Researcher: The target is small, acid-soluble spore protein N: MPYHKNQQQAFQAAQQGTEQAKDVYTNIVSNDPDYGTHLKRLKNEVNEAYQQIENALEVASEHQKSQLQQFQQDLQSIMNEVNE

The starting binder is a nanobody: QVQLVESGGGLVQAGGSLRLSCAASGFTSSIRAMAWFRRAPGKEREFVAAIISSSGVTFYTDSVKGRFTISRDHAKNTVSLQMNSLRPEDTAVYYCAARLSGPGLRSISAYDYWGQGTRVTVSA

The two are predicted to dock like this:
């Protein structure tokens, strides 16, 4: 089932990318001298996760689409936290 | 005055479950995140789990993922930690913490208020 394999692989990439961005965020320290560098890394990870989610949405089932939309909300929450 | 009060600690055998609660009172500003930390004997406090108040997004340290669940009752300003499949390594004093501003989840300095802690002992 080629469609199912692409669908599963794309979903797993989006899930892994979202988890990576969340992990990077958990390590942010506001008083860190390297805060700007860590924030840049976080933004890059969030952007990569967004791209992976968009790719997965192109092939997603309705069930996966709901989960992918939740991943987008998680990433938006992270960005809201660092932007105030 | 501002207060965080933990409850639910105790003695449990490995594989068992406990549910911790943290009641927040006296806050005049919105709490932005609430978290659980723990301190094992002879070690430093370590991050366990956090929840962002506005979005409900949760975060966990790797060693508790899949076993612990943080949740919040916004109406009661209470955060809970459901701890399943407990291990002797989970033995610690568990602290509730609240952050009013700024980013960061792992750093002790990110949190403005702390509870007194509740002891969890997991016997082999």
């Amino acid at each position: 089932m080629p469609y199912h394999k692409n669908q599963q692989q794309a979903f797993q990439a989006a899930q892994q990318g979202t988890e990576q961005a969340k992990d990077v965020y958990t390590n942010i320290v506001s008083n860190d001298p390297d805060y700007g560098t860590h924030l840049k890394r976080l933004k890059n990870e969030v952007n990569e996760a967004y791209q992976q989610i968009e790719n997965a949405l192109e092939v997603a089932s309705e069930h996966q689409k709901s989960q992918l939309q939740q991943f987008q909300q998680d990433l938006q929450s992270i960005m809201n936290e660092v932007n105030e | 005055q501002v207060q965080l009060v933990e409850s639910g600690g105790g003695l449990v055998q490995a594989g068992g479950s406990l549910r911790l609660s943290c009641a927040a009172s006296g806050f005049t500003s919105s709490i932005r995140a609430m978290a659980w930390f723990r301190r094992a004997p002879g070690k430093e406090r370590e991050f366990v789990a956090a929840i962002i108040s506005s979005s409900g997004v949760t975060f966990y340290t790797d060693s508790v993922k899949g076993r612990f669940t943080i949740s919040r009752d916004h109406a009661k300003n209470t955060v809970s930690l459901q701890m399943n499949s407990l291990r002797p390594e989970d033995t610690a004093v568990y602290y509730c913490a609240a952050r009013l501003s700024g980013p960061g989840l792992r750093s002790i300095s990110a949190y403005d208020y702390w509870g007194q802690g509740t002891r969890v002992t997991v016997s082999a």

Where do they meet?

Modeller: The site is mostly helical, around target K22 to N27 and Q73 to E81, with a loop at I28 to N31. The binder's CDR2 spans both helical stretches, CDR3 covers the loop and its surroundings, and binder R32 and R99 form salt bridges with target E81. Numbering runs sequentially along each chain, without an antibody scheme. All the structures and binding outcomes here are predictions, with no measurements behind them.

Researcher: In CDR2, T58 makes a backbone hydrogen bond to target K22, while R99 in CDR3 pairs with target E81. Could T58W with R99M boost binding?

Modeller: No, it likely reduces binding, so the start remains the working design. No reliable bound structure emerges. Methionine cannot keep the salt bridge, but the bulky tryptophan could also be responsible.

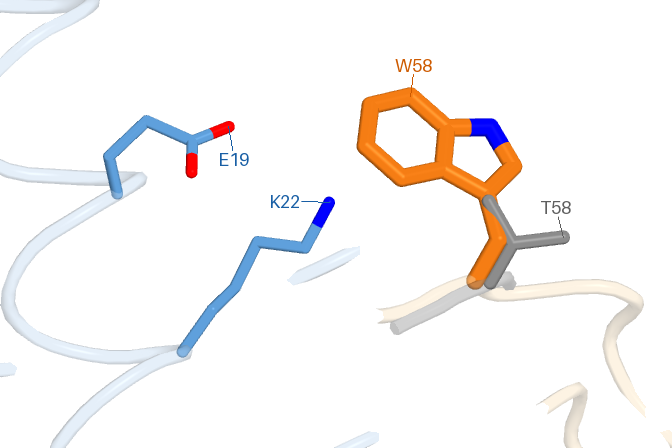
T58W near target E19 and K22, with the old side chain gray, the new one orange and target residues blue. These views use one predicted model apiece and draw its polar contacts as dashes; the text follows the consensus of the predictions, so the two can differ.

Researcher: F59 in CDR2 rests against target K22, Y25, T26 and I78. Should the F59W variant bind worse than the working design?

Modeller: Yes, it is predicted to bind far worse, and its placement is uncertain. Phenylalanine touches both helical stretches, in a space that may not suit the larger ring system.

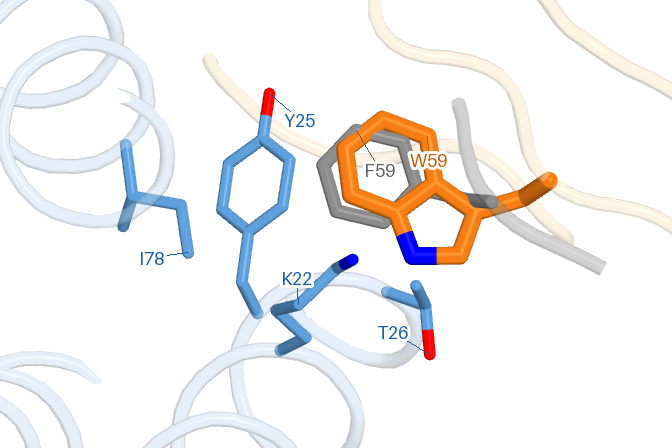
F59W with target K22, Y25, T26 and I78.

Researcher: G104 in CDR3 only grazes target Y25 and I28. Is the G104A variant a weaker or stronger partner?

Modeller: Weaker, the prediction suggests, with no dependable contacts to inspect. Glycine allows backbone shapes and close approaches that alanine resists, and this loop may need one of those.

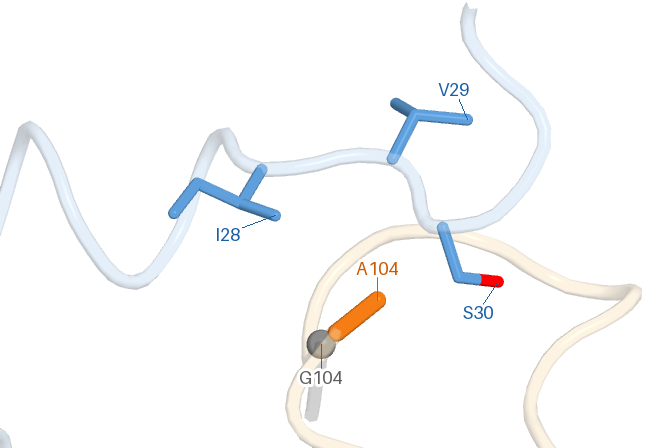
G104A with target I28, V29 and S30.

Researcher: V57 in CDR2 lies against target D74 and S77. Would V57R strengthen the grip?

Modeller: No, it greatly weakens the predicted grip. Arginine might seem a natural partner for D74, but no convincing complex forms. Its long side chain may not fit so close to the helix.

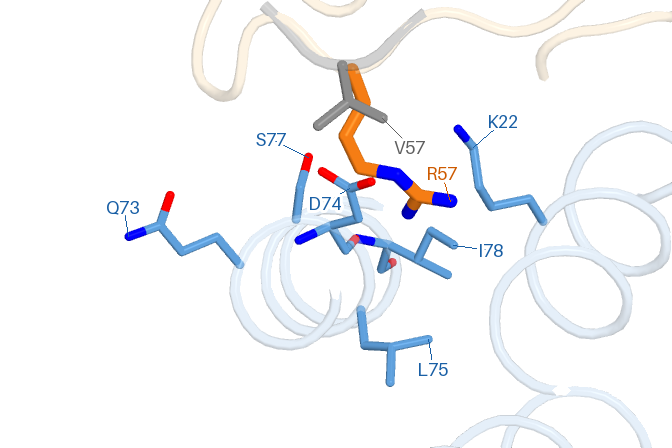
V57R laid onto the working design's pose, with target K22, Q73, D74, S77 and I78.

Researcher: Binder F59 contacts target K22, Y25, T26 and I78, and P103 in CDR3 meets target I28, S30 and Y35. Could F59D with P103Y improve affinity?

Modeller: No, affinity is expected to fall, and the binding geometry is unresolved. Putting a charge in place of the phenyl ring may be costly, though its effect cannot be separated from losing the proline.

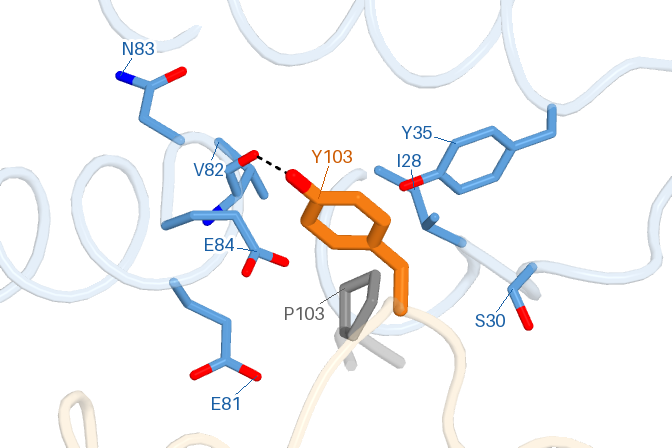
P103Y with target I28, S30, Y35, E81 and V82.

Researcher: F59M keeps a hydrophobic residue where the ring touches target K22, Y25, T26 and I78. Should this variant bind worse than the working design?

Modeller: Yes, far worse by prediction, with no trustworthy pose. Hydrophobicity alone seems insufficient, perhaps because flexible methionine cannot reproduce a flat, rigid surface.

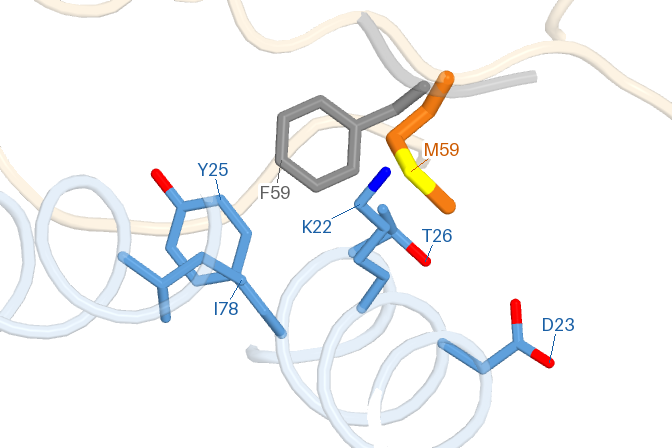
F59M with target K22, D23, Y25, T26 and I78.

Researcher: F59P replaces that same ring, and S107D changes a CDR3 serine lying against target V29. Is a variant with both a weaker or stronger partner?

Modeller: Much weaker, it appears from the prediction, and it cannot be placed reliably. Proline removes the ring and may distort the backbone, but this pair does not reveal what either mutation does alone.

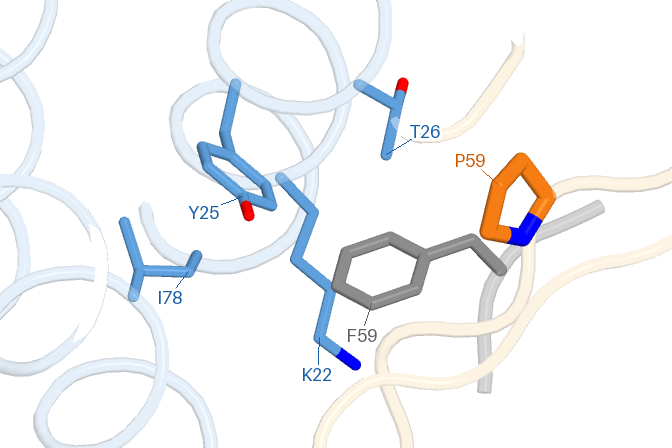
F59P with target K22, Y25, T26 and I78.

Researcher: R32 in CDR1 pairs with target E81, and binder F59 sits among target K22, Y25, T26 and I78. Would R32N with F59W tighten the grip?

Modeller: No, the computed grip is far weaker, with no clear bound arrangement. F59W is already very damaging alone, so the cost of removing the R32 charge is unknown.

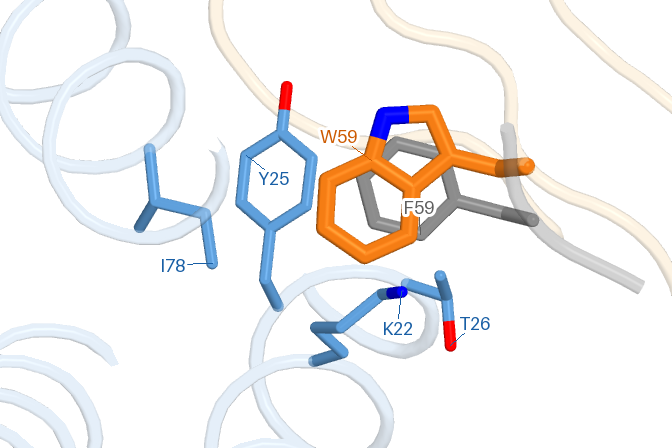
F59W in the double variant, with target K22, Y25, T26 and I78.

Researcher: L105 in CDR3 leans on target Y25 and T26. Could L105H boost binding?

Modeller: No, it likely reduces binding sharply. The new contacts are uncertain, but the more polar histidine may be a poor substitute for leucine against the target's tyrosine ring.

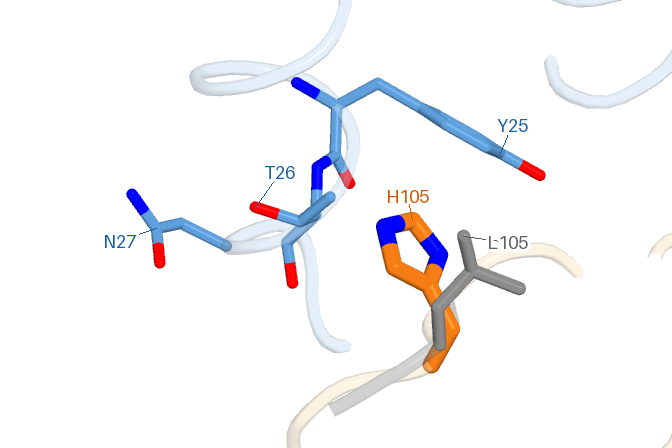
L105H with target Y25, T26 and N27.

Researcher: Binder S107 touches target V29. Should S107D on its own bind worse than the working design?

Modeller: No, it is predicted to bind better, and it becomes the working design. D107 still rests on V29. Elsewhere, binder G104 gains a backbone hydrogen bond to target Y25, while binder R99 loses its salt bridge to target E81. CDR3 may settle more favorably, though the contact at 107 does not itself explain the gain.

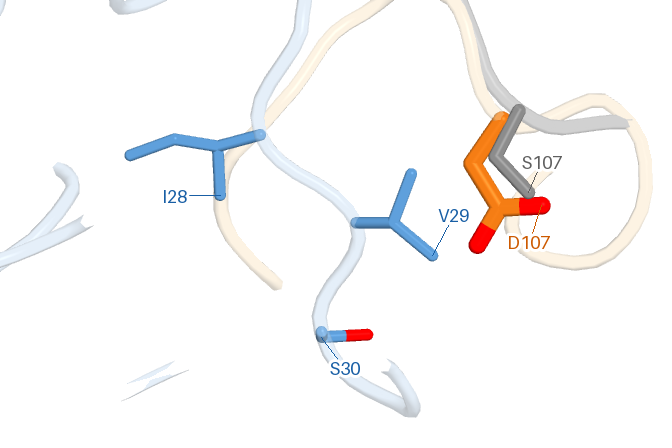
S107D with target I28, V29 and S30.

Researcher: G102 in CDR3 just brushes target E81. Is the G102A variant a weaker or stronger partner?

Modeller: Weaker, as modelled. A102 makes no consistent target contact. The binder's R99 salt bridge returns, and its G104 hydrogen bond to target Y25 disappears. The added methyl group may undo the loop adjustment that accompanies S107D.

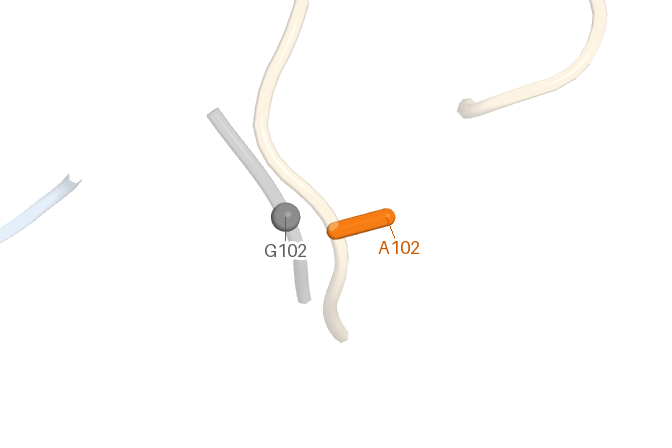
G102A, with no target residue near enough to draw.

Researcher: Binder V57 now rests on target D74. Would V57T strengthen the grip?

Modeller: Yes, it strengthens predicted binding and joins S107D in the working design. T57 keeps the packing and adds a hydrogen bond to D74. Threonine has valine's branched shape plus a hydroxyl, which probably suits this tight, acidic spot.

Other shifts may contribute. Binder R32 and R99 gain salt bridges to target E84 and E81 respectively, and binder D107 bonds to the backbone of target S30. The binder loses the K65 salt bridge to target E19, P103 packing against target S30, and the backbone-to-backbone bond from R106 to target T26.

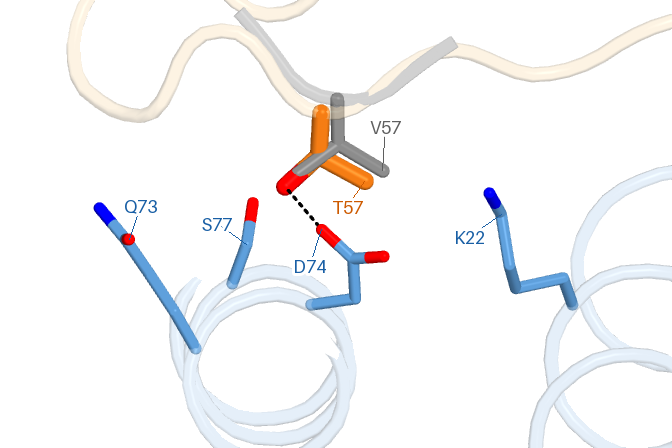
V57T with target K22, Q73, D74 and S77.

Researcher: I52 in CDR2 lies against target E81, while binder D107 touches target V29 and hydrogen-bonds to S30. Could I52L with D107V raise affinity?

Modeller: No, predicted affinity drops. L52 still meets E81 and V107 still meets V29, but the hydrogen bonds to S30 are gone. That loss is a plausible cause, as is leucine's different branching.

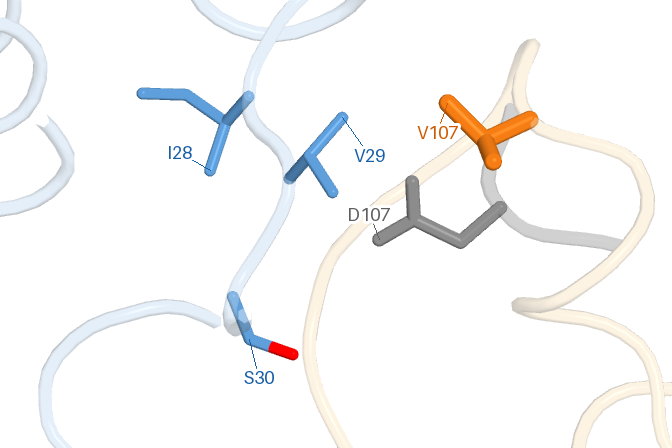
D107V with target I28, V29 and S30.

Researcher: R106 in CDR3 hydrogen-bonds to target N27 and the T26 backbone, and lies along N27 and V29. Should R106Y bind worse than the working design?

Modeller: Yes, it is expected to bind worse. Y106 sits against T26 with a backbone-to-backbone bond, but leaves N27 and V29. The binder also loses its R99 salt bridge and the D107 bonds to target S30. Gains from binder R32, K65 and P103, with target E81, E19 and I28 respectively, apparently do not compensate. Arginine's long, polar side chain may follow this surface better than a rigid ring.

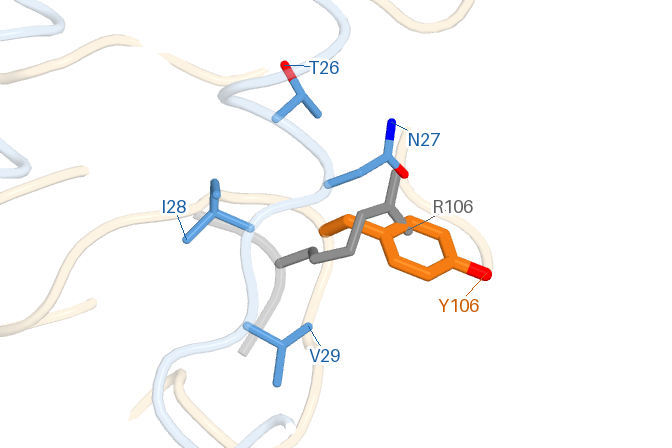
R106Y with target T26, N27, I28 and V29.

Researcher: Binder I52 presses against target E81. Is the I52N variant a weaker or stronger partner?

Modeller: Far weaker, by the prediction, even though N52 forms a hydrogen bond to E81. A polar contact must compete with water, and this one probably cannot repay the loss of isoleucine's nonpolar packing.

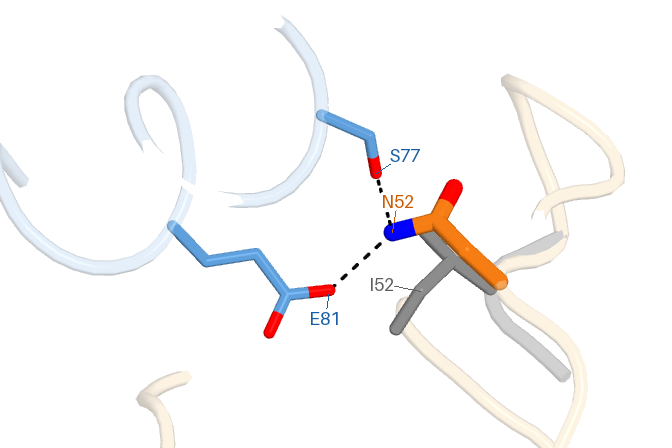
I52N with target S77 and E81.

Researcher: Binder L105 contacts target Y25 and T26. Would L105Y give a firmer hold?

Modeller: No, the predicted hold is much weaker, and no pose is credible. Since histidine also fares badly, this position may prefer leucine's aliphatic shape to a ring bearing polar atoms.

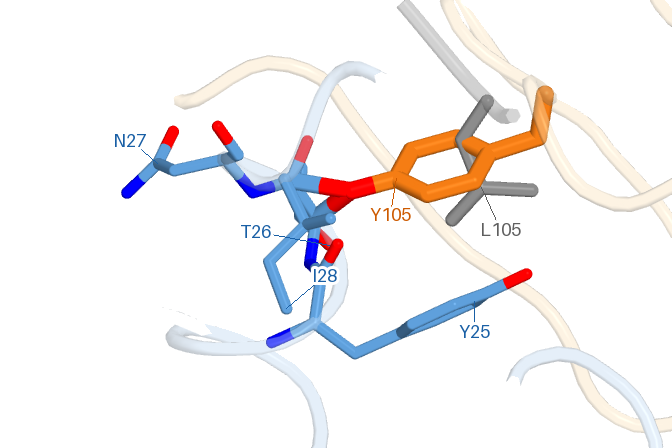
L105Y with target Y25, T26, N27 and I28.

Researcher: Binder T58 has its backbone hydrogen bond to target K22. Could T58Y boost binding?

Modeller: No, binding likely stays level, and the working design keeps T58. Y58 retains the bond, and binder S55 picks up a contact with target Q73. A contact made through the backbone probably leaves some freedom in the side chain.

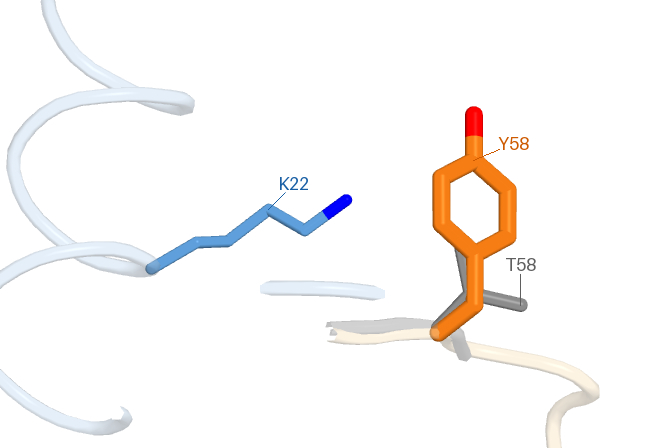
T58Y with target K22.

Researcher: Binder T58 bonds to target K22, and binder P103 now only skims target Y25 and E81. Should T58N with P103I bind worse than the working design?

Modeller: No, it is predicted to bind better, and both mutations are carried forward. N58 keeps the backbone bond, while I103 nestles against target Y35 and E81. Binder L105 loses contact with target T26, and binder D107 loses its bond to the target S30 backbone. The added nonpolar packing at 103 is a plausible reason, but neither mutation is assessed alone.

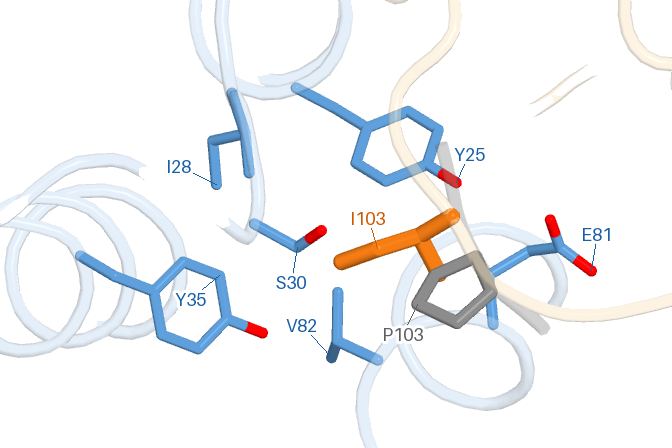
P103I with target Y25, I28, S30, Y35, E81 and V82.

Researcher: Binder I52 still rests on target E81, while binder D107 now has only light contact with target V29 and N31. Is I52N with D107S a weaker or stronger partner?

Modeller: Much weaker, as computed. N52 again hydrogen-bonds to E81, S107 grazes V29, and binder L105 regains target T26. I52N alone causes a large predicted loss in the earlier design and could account for this one, so the share from D107S is unclear.

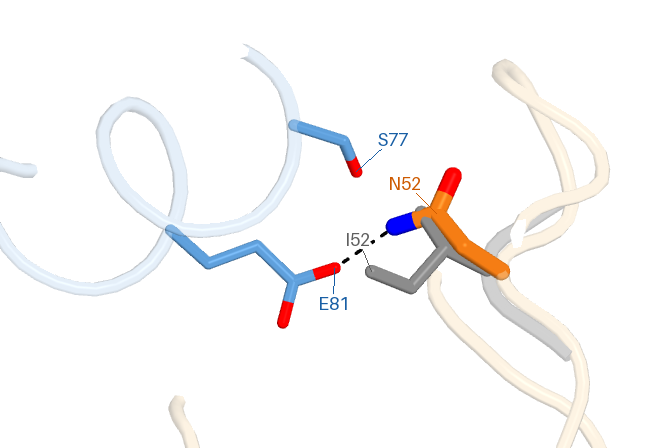
I52N in the double variant, with target S77 and E81.

Researcher: Which design comes out best overall?

Modeller: The one carrying V57T, T58N, P103I and S107D. Its interface is modelled with confidence, and it is predicted to bind far better than the start. Its sequence is: QVQLVESGGGLVQAGGSLRLSCAASGFTSSIRAMAWFRRAPGKEREFVAAIISSSGTNFYTDSVKGRFTISRDHAKNTVSLQMNSLRPEDTAVYYCAARLSGIGLRDISAYDYWGQGTRVTVSA

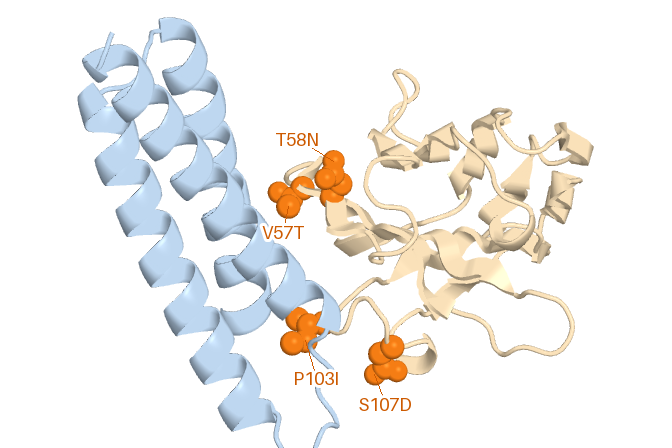
The final complex, with the target pale blue, the binder pale orange and side chains that differ from the start as orange spheres.

Researcher: What does this target want from a binder?

Modeller: The predictions favor closely fitted nonpolar side chains at the center: binder F59 against target K22, Y25 and I78, binder L105 against target Y25, and binder I52 against target E81. Binder I103, favored together with N58, extends that packing to target Y35.

Around them, the favored residues are polar. A small threonine at 57 bonds to target D74, arginine at 106 reaches target N27, and aspartate at 107 sits beside the target loop. Binder R32 and R99 supply positive charge to the target's E81 and E84 patch, although no variant isolates their value. Position 58 binds through its backbone and appears more tolerant.

The predictions argue against replacing F59, even with tryptophan or methionine, and against asparagine at 52, arginine at 57, histidine or tyrosine at 105, and tyrosine at 106. They also favor keeping glycine at 102 and 104, where even alanine lowers predicted binding, probably by changing how CDR3 lies against the target.